Biochemist: The target is a bacterial protein containing a 4-oxalocrotonate tautomerase domain: MPDVPVLHVGQDLSRSTLDAIEAALVKAIAKHASCPPDWVHVIFTSDVRRPVETKNLSIQIFTGLVRDPVQVKALKEGVEAAVRVVLAREGISPRVEAMIFRPADTGIPLDRPGDPAALHGEKKKKS

The starting binder is a nanobody: QWQLVESGGGLVQAGGSLRLSCTASGRTLSGLVVGWYRQTAGNEREWVAYIDPRGSTKYADSVKGRFTISRDNAKNTVYLQMNSLKPEDTAVYYCAAFWRYLYGGRSYYQLLSWGQGTPVTVSS

Structure prediction before any mutation:
């Protein structure tokens, strides 16, 4: 599931704006990561100790679905563009930045019940 | 080494039907999530449907009610039955297999492999 667990937003965004951003994120991520929309999970966060205006919108996308650098770039740019459209309708121009993180880069494959041989079939002999 | 191979594509008139097959060799599909995707020239692959290991299915809105995904674990094959075909269904169709795993109470999906694609043309 592409998790978008962290959007650092200020306290100045209305609920309806956040709903529109979430809808735009789900659509853009499903398109550019080539995944079902129901695999996309969006979480909004803010620094409750420092309620500030939204000046930077940080979008952190955790996914093992996208590996090709061209697709990674398309995902980043497509997400940023989609969110900027929503923000422009609200008259808001914060800096928008998406970053793609791959959990599989931790180097720990997970076995699934019923098919452990598939992981062994993918490894190189010399390793 | 393992492979996914799609078959069953071809030319069909609008309103017709086709059944696509995605067969794995070298490993079983039974524990995997398998999805169907389609791609037209100059565009990214669009998700069409997926089926999980328990047989639960999901569909894109554009195909809901017309397409049915199913699996036959004994034949190591996933099918896409495409009915009421429209010219806009014209595309190269791909299957893909995914691990589904749990971490921190959430499901994650990791792409394992794509098939080679099977072209479908729907003429008016």
């Amino acid at each position: 599931m592409p998790d978008v667990p962290v959007l650092h937003v200020g306290q100045d965004l209305s609920r309806s704006t956040l709903d529109a951003i979430e809808a735009a994120l789900v659509k853009a991520i499903a398109k550019h990561a080539s995944c079902p929309p129901d695999w996309v999970h969006v979480i909004f966060t803010s620094d409750v100790r420092r309620p500030v205006e939204t000046k930077n919108l940080s979008i952190q996308i955790f996914t093992g679905l996208v590996r090709d650098p061209v697709q990674v770039k398309a995902l980043k740019e497509g997400v940023e563009a989609a969110v900027r459209v929503v923000l422009a309708r609200e008259g808001i121009s914060p800096r928008v930045e998406a970053m793609i993180f791959r959990p599989a880069d931790t180097g720990i494959p997970l076995d699934r019940p019923g098919d452990p041989a598939a992981l062994h079939g993918e490894k190189k002999k010399k390793s | 080494q393992w492979q996914l191979v799609e078959s069953g594509g071809g030319l069909v008139q609008a309103g017709g039907s086709l059944r696509l097959s995605c067969t794995a060799s070298g490993r079983t599909l039974s524990g995997l999530v398998v999805g169907w995707y389609r791609q037209t020239a100059g565009n990214e692959r669009e998700w069409v449907a997926y089926i999980d290991p328990r047989g639960s299915t999901k569909y894109a809105d554009s195909v809901k009610g017309r397409f049915t995904i199913s699996r036959d674990n004994a034949k190591n094959t996933v099918y896409l039955q495409m009915n009421s075909l429209k010219p806009e269904d014209t595309a190269v169709y791909y299957c893909a297999a995914f691990w589904r795993y749990l971490y921190g109470g959430r499901s994650y999906y990791q792409l394992l492999s794509w098939g080679q694609g099977t072209p479908v043309t729907v003429s008016s």

How does it sit on the target?

Structural biologist: All structures and binding changes here are computed predictions, not measurements. Numbering runs sequentially along each chain, without an antibody scheme.

The binder's Val33, Tyr50, Phe98 and Tyr109 gather around target Trp39, with Tyr50 hydrogen-bonding to both Asp38 and Trp39. Framework residues meet the target between His32 and Pro37, and binder Arg27 forms a salt bridge with Asp115. CDR3 also reaches target Met1, Asp3, His41 and Leu65.

Biochemist: Evaluate asparagine in place of the binder's Lys58 and lysine in place of its Trp99: better, worse or equivalent?

Structural biologist: Predicted better, so this becomes the current lead. In CDR2, Lys58 only grazes target Asp38, whereas Asn58 hydrogen-bonds to it. In CDR3, Lys99 gives up tryptophan's contact with target Asp115. The binder shifts, and Tyr50 loses its bond to Trp39. The short amide may suit Asp38, but neither substitution is tested alone.

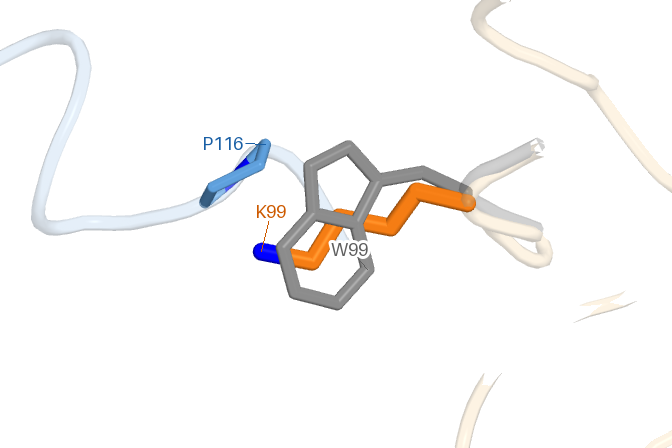
Lysine (orange) in place of Trp99 (gray), with target Pro116 in blue and the old binder overlaid on the new pose. Only one of the repeated predictions is pictured each time, with dashes for its possible hydrogen bonds; only those that persist from model to model count as bonds in the text.

Biochemist: Is phenylalanine in place of Tyr101, with arginine in place of Tyr103 and lysine in place of Arg106, likely to strengthen binding?

Structural biologist: No, it is predicted to be neutral, so the lead stands. Lys106 keeps arginine's salt bridge to target Asp3, as befits another positive side chain, and touches His41. The other two CDR3 positions have no stable contact before or after.

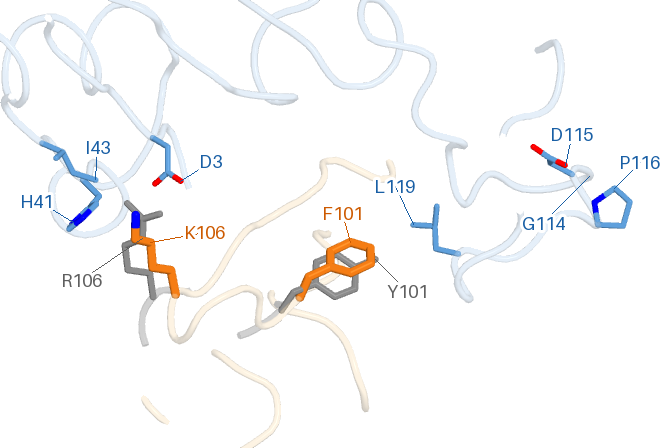
Lysine in place of Arg106 and phenylalanine in place of Tyr101, with target Asp3, His41 and Asp115.

Biochemist: Compared with the current lead, does binding improve with threonine in place of Val33 and phenylalanine in place of both Asn58 and Tyr103?

Structural biologist: No, predicted binding declines, and no reliable pose emerges. Phe58 cannot reproduce asparagine's hydrogen bond to target Asp38, and threonine adds polarity where CDR1 meets Trp39. Either could contribute.

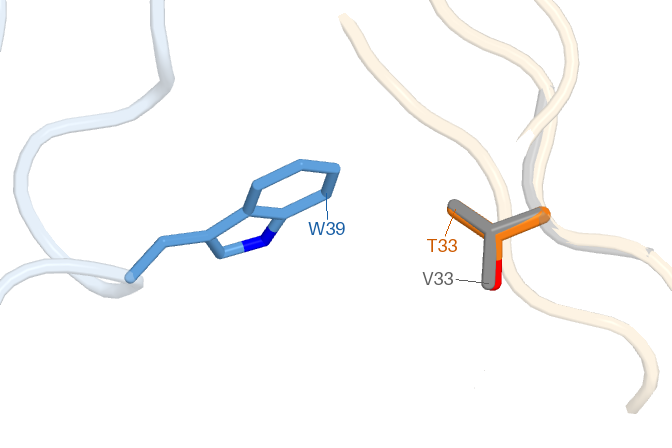
Threonine in place of Val33, overlaid on the earlier pose, with target Trp39.

Biochemist: Would ordering proline in place of Arg106 and phenylalanine in place of Tyr109 give me a better binder?

Structural biologist: No, a worse one is predicted. In a shifted pose, Phe109 keeps target Trp39 and adds Met1, while Pro106 rests against His41. Arginine's salt bridge to Asp3 disappears, though the contacts alone don't establish the cause.

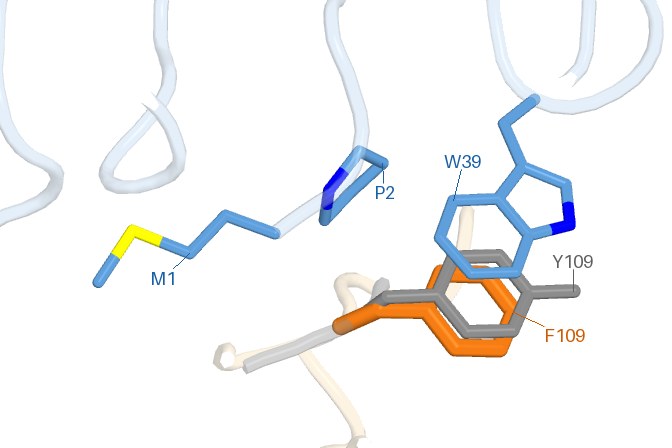
Phenylalanine in place of Tyr109, with target Met1, Pro2 and Trp39 and the old binder overlaid.

Biochemist: Evaluate proline in place of Ser107 and phenylalanine in place of Tyr109: better, worse or equivalent?

Structural biologist: Predicted worse. In the lead, Ser107 has no lasting contact and Tyr109 lies against target Trp39. The mutant cannot be placed confidently, so the reason stays open.

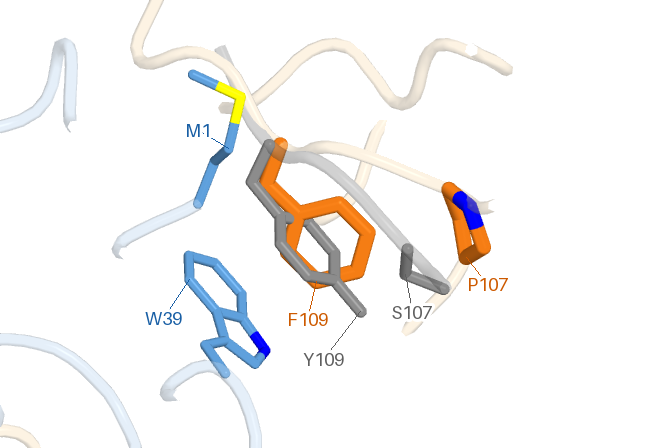
Proline in place of Ser107 and phenylalanine in place of Tyr109, on the earlier pose, with target Met1 and Trp39.

Biochemist: Are methionine in place of Phe98, tyrosine in place of Lys99, alanine in place of Tyr103 and arginine in place of Tyr109 likely to strengthen binding?

Structural biologist: No, they are expected to weaken it, and the pose is uncertain. Phe98 and Tyr109 both press against target Trp39, so removing both rings plausibly deprives its indole of good packing partners.

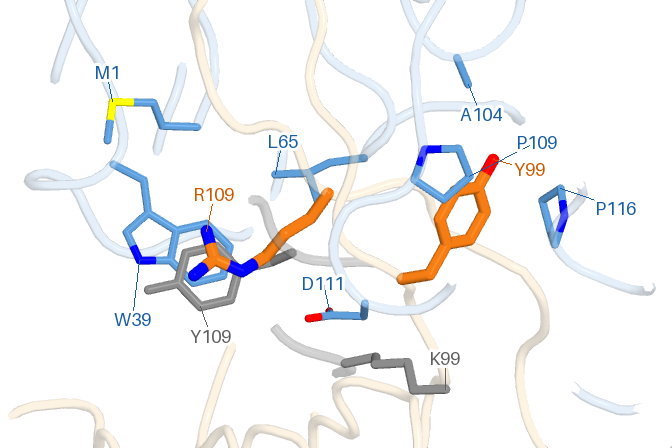
Arginine in place of Tyr109 and tyrosine in place of Lys99, with target Met1, Trp39 and Asp111.

Biochemist: Against the current lead, does binding improve with histidine in place of Phe98 and phenylalanine in place of both Tyr108 and Tyr109?

Structural biologist: Yes, predicted binding improves greatly, and all three carry forward. His98 keeps target Trp39 but leaves Leu65. Phe108, lacking the hydroxyl, still touches target Asp3 without the hydrogen bond, and leaves Met1. Phe109 keeps Trp39 and gains packing and a backbone hydrogen bond with Met1. The pose moves, bringing binder Glu44 against Lys31. The smaller side chains may let CDR3 settle better, but they share the credit.

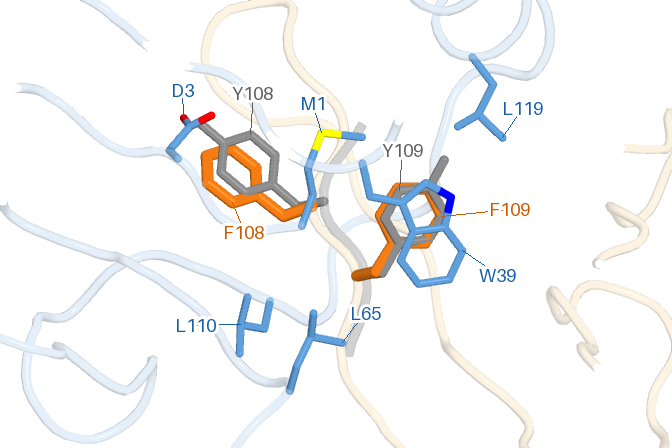
Phenylalanine in place of Tyr108 and Tyr109, with target Met1, Asp3 and Trp39 and the old binder overlaid.

Biochemist: Would lysine in place of both Arg54 and Arg100, plus proline in place of Ser107, give me a better binder?

Structural biologist: No, a predicted equivalent, so the lead stays. Positions 54 and 100 hold no steady contact either way. Pro107 sits more fully against target Met1 than serine does, without evident benefit.

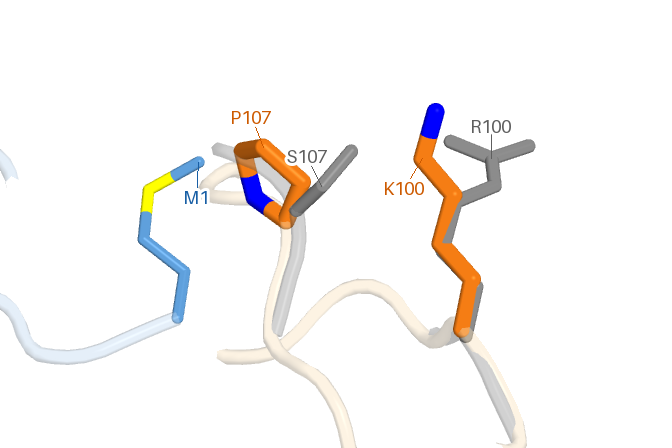
Lysine in place of Arg100 and proline in place of Ser107, with target Met1 and the old binder overlaid.

Biochemist: Evaluate alanine in place of Tyr50, tryptophan in place of both His98 and Tyr101, and lysine in place of Phe108.

Structural biologist: Predicted far worse, with no dependable pose. Alanine removes a ring that covers target Pro36, Asp38 and Trp39, along with the hydroxyl bonded to Asp38. The other substitutions alter residues touching target Trp39, Leu110 and Asp3, so several losses may combine.

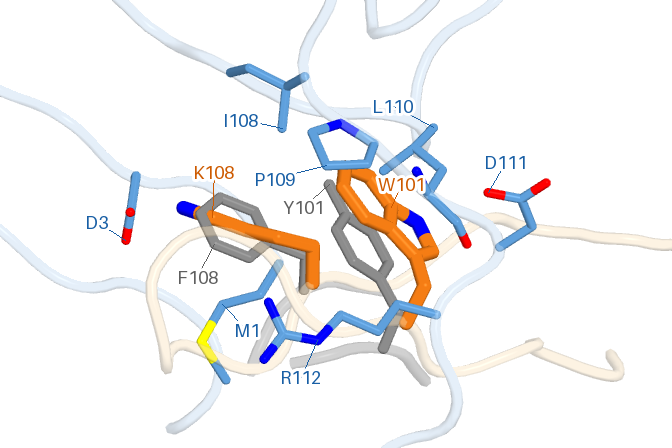
Tryptophan in place of Tyr101 and lysine in place of Phe108, on the earlier pose, with target Asp3 and Leu110.

Biochemist: Are phenylalanine in place of both Lys99 and Tyr101, glycine in place of Arg106 and tyrosine in place of Phe109 likely to strengthen binding?

Structural biologist: No, modelled binding weakens. Position 101 leaves target Leu110, position 106 loses its salt bridge to Asp3, and position 109 loses its backbone bond to Met1. A new hydrogen bond from binder Gln110 to Gly64 apparently doesn't compensate.

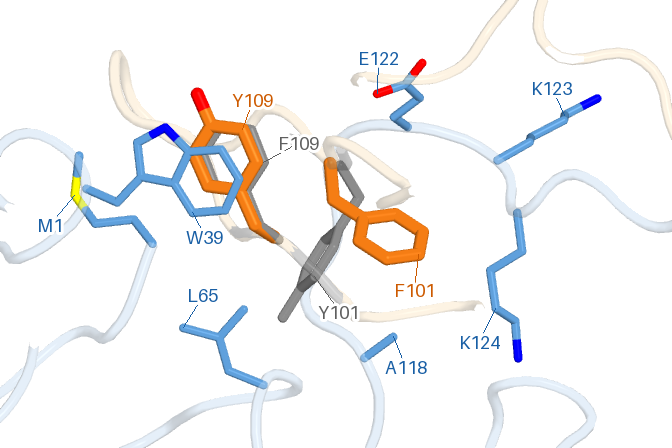
Phenylalanine in place of Tyr101 and tyrosine in place of Phe109, with target Met1, Trp39 and Glu122 and the old binder overlaid.

Biochemist: Compared with the current lead, do aspartate in place of Arg54, tyrosine in place of His98 and lysine in place of Arg100 improve binding?

Structural biologist: No, predicted binding falls sharply. Tyr98 keeps target Trp39 and adds Leu65, while the other two remain unengaged, so contacts don't explain it. The larger ring may drive the accompanying shift in pose, or the charge reversal at 54 may matter.

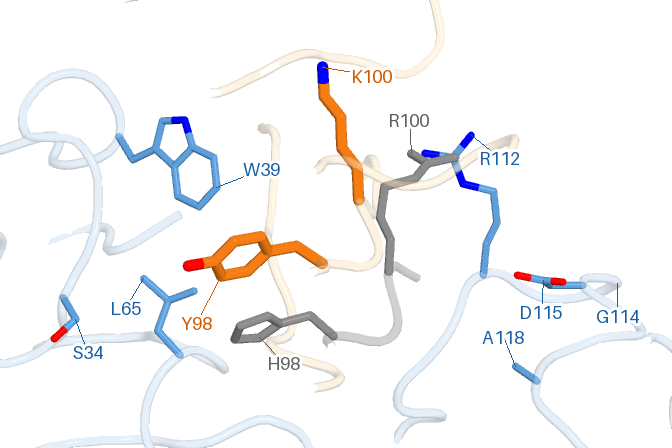
Tyrosine in place of His98 and lysine in place of Arg100, with target Trp39, Leu65 and Asp115.

Biochemist: Would ordering lysine in place of Arg100, glycine in place of Arg106 and tyrosine in place of Phe108 give me a better binder?

Structural biologist: No, an equivalent one is expected, and the lead is unchanged. Glycine gives up the salt bridge to target Asp3, and residue 108 moves from Asp3 to Pro103. But binder Tyr103 now hydrogen-bonds to Asp3, and Lys100 makes a backbone bond with Leu110, perhaps balancing the losses.

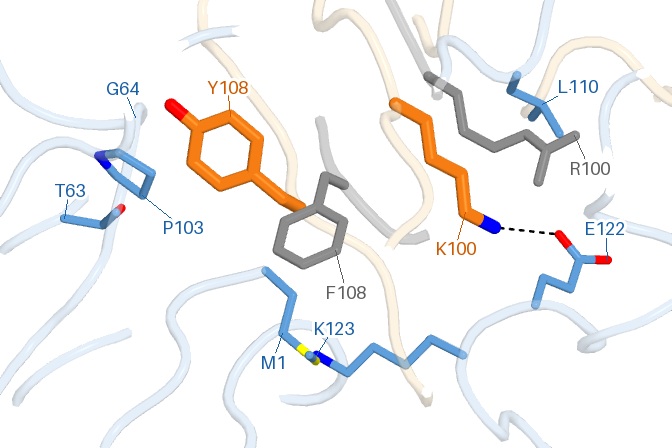
Tyrosine in place of Phe108 and lysine in place of Arg100, with target Pro103 and Leu110.

Biochemist: Evaluate just lysine in place of Arg100 and proline in place of Ser107.

Structural biologist: Predicted equivalent, so neither is kept. Position 100 remains unengaged, and proline, like serine, only brushes target Met1. Binder Arg106 loses its packing against Asp3 at no apparent net cost.

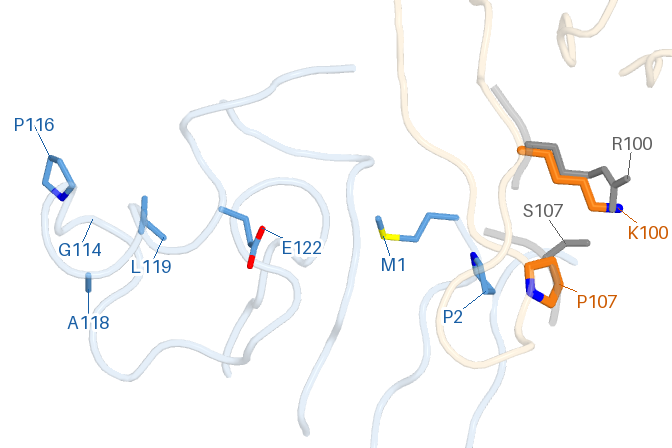
Proline in place of Ser107 and lysine in place of Arg100, with target Met1, Pro2 and Pro116.

Biochemist: Is glutamate in place of Tyr50, with aspartate in place of Leu102, likely to strengthen binding?

Structural biologist: No, much weaker binding is predicted, without a trustworthy pose. Leu102 has no stable contact, so I suspect position 50, where glutamate removes aromatic packing and could repel target Asp38. The pairing leaves that unproven.

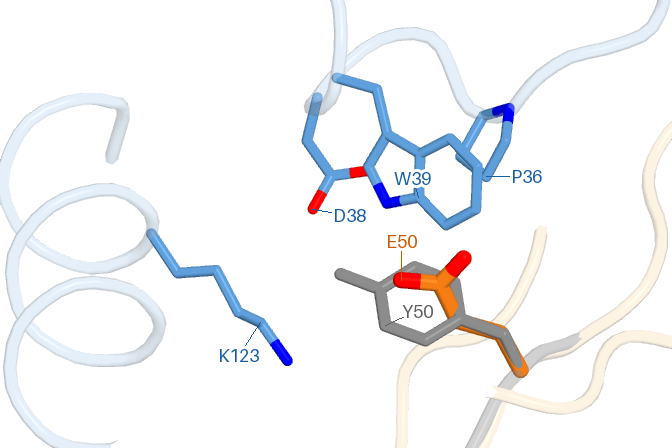
Glutamate in place of Tyr50, on the earlier pose, with target Pro36, Asp38 and Trp39.

Biochemist: Against the current lead, do proline in place of Arg100 and isoleucine in place of Tyr103 improve binding?

Structural biologist: No, computed binding declines. Tyr103 rests on target Pro109, whereas isoleucine merely grazes Leu110. Position 100 still lacks a steady partner, but proline might reshape the loop. The binder shifts, gaining contacts with target Met1, Ile43 and Arg67 while losing Lys31.

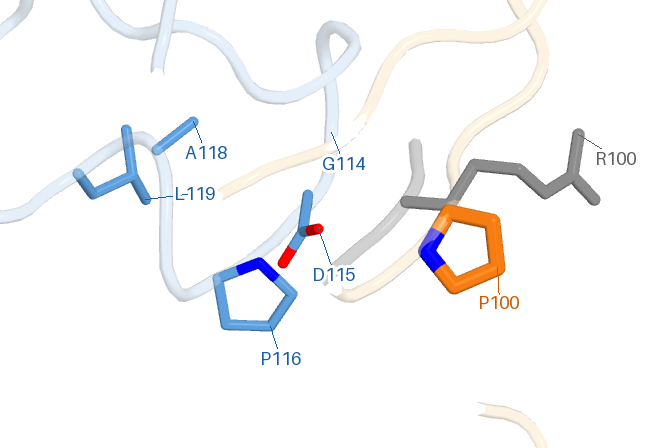
Proline in place of Arg100, with target Gly114, Asp115 and Pro116.

Biochemist: Would serine in place of Asn58, arginine in place of Tyr103, histidine in place of Phe108 and leucine in place of Phe109 give me a better binder?

Structural biologist: No, a far worse one is predicted. Ser58 loses the bond to target Asp38, Leu109 trades its backbone bond with Met1 for one with Gly64, and residue 103 moves from Pro109 to Phe62. His108 gains hydrogen bonds to target Met1 and Asp3, but binder Val33 and Trp47 leave Trp39 and Pro37, respectively. Loosening that central patch may outweigh the gains.

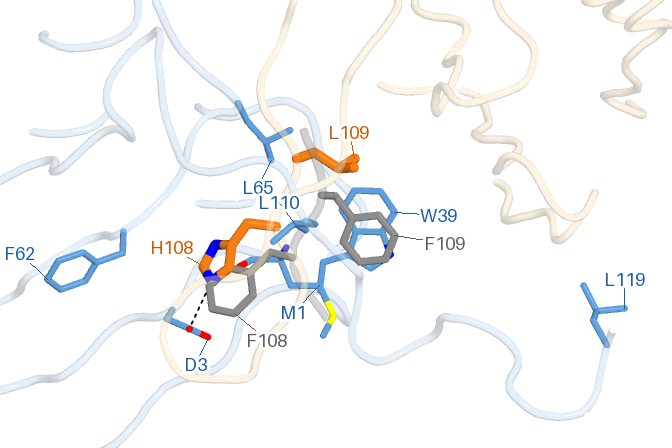
Leucine in place of Phe109 and histidine in place of Phe108, with target Met1, Asp3, Trp39 and Phe62.

Biochemist: Evaluate phenylalanine in place of His98, lysine in place of Arg100, isoleucine in place of Leu102 and proline in place of Arg106.

Structural biologist: Predicted far worse, with no convincing pose. Of these, only His98 and Arg106 engage the target in the lead, at Trp39 and Asp3. The result fits a preference for histidine at 98 without isolating it.

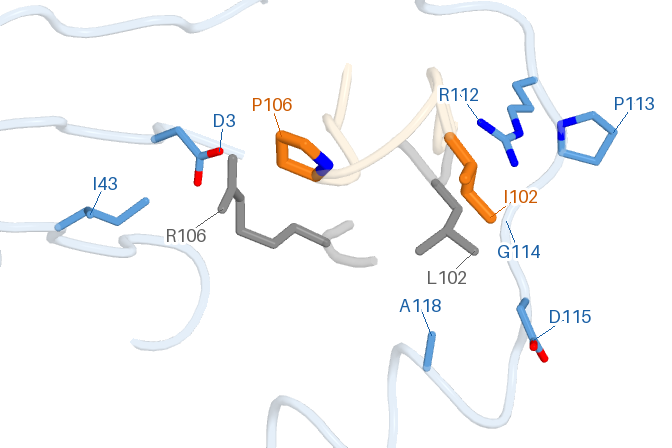
Proline in place of Arg106 and isoleucine in place of Leu102, on the earlier pose, with target Asp3, Ile43 and Asp115.

Biochemist: Are lysine in place of Ser56, proline in place of both Arg106 and Ser107, and tyrosine in place of Phe109 likely to strengthen binding?

Structural biologist: Yes, a gain is predicted, making this mutant the current lead. Pro106 exchanges the salt bridge to target Asp3 for packing against His41. The backbone bond to Met1 passes from residue 109 to Pro107, while Tyr109 keeps Trp39. Binder Phe108 gains Thr63, Gly64 and Pro103, and position 56 stays unengaged. Adjacent prolines may stiffen CDR3 in a useful shape, since no mutant carrying only one of them improves on its lead, though other substitutions cloud that comparison.

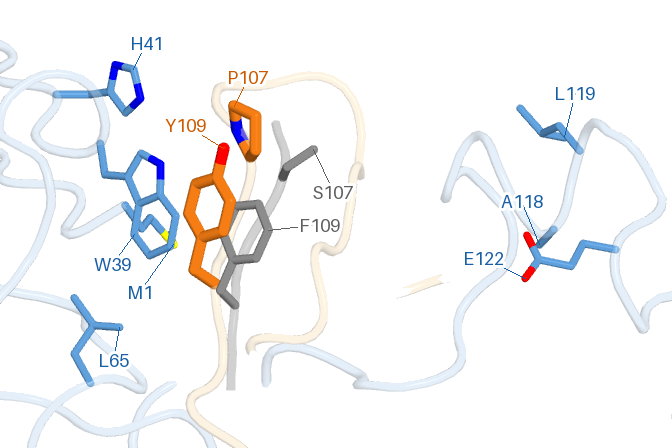
Tyrosine in place of Phe109 and proline in place of Ser107, with target Met1, Trp39 and His41.

Biochemist: Which design comes out best overall?

Structural biologist: That last mutant, predicted to bind far better than the start, with moderate confidence in its interface. It carries Lys56, Asn58, His98, Lys99, Pro106, Pro107 and Phe108: QWQLVESGGGLVQAGGSLRLSCTASGRTLSGLVVGWYRQTAGNEREWVAYIDPRGKTNYADSVKGRFTISRDNAKNTVYLQMNSLKPEDTAVYYCAAHKRYLYGGPPFYQLLSWGQGTPVTVSS

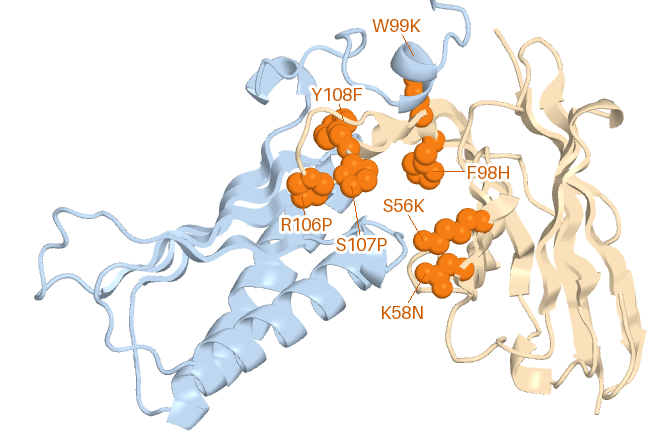
The final complex, with the target pale blue, the binder pale orange and side chains that differ from the start as orange spheres.

Biochemist: What does this target want from a binder?

Structural biologist: The predictions favor surrounding target Trp39 with a small hydrophobic Val33, aromatic Tyr50, compact His98 and either tyrosine or phenylalanine at 109. Target Asp38 suits neutral hydrogen-bond donors, Tyr50 and Asn58, while framework Glu44, Arg45 and Trp47 hold the stretch from Lys31 to Pro37. In CDR3, they favor paired prolines at 106 and 107, a backbone bond to target Met1, a nonpolar ring at 108 and Tyr101 against target Leu110. The salt bridge to Asp3 appears dispensable.

They argue against removing the ring at 50 or 109, putting an acid beside target Asp38, or replacing Asn58 or His98. Because the substitutions come in groups, each preference is an inference that may depend on its neighbors.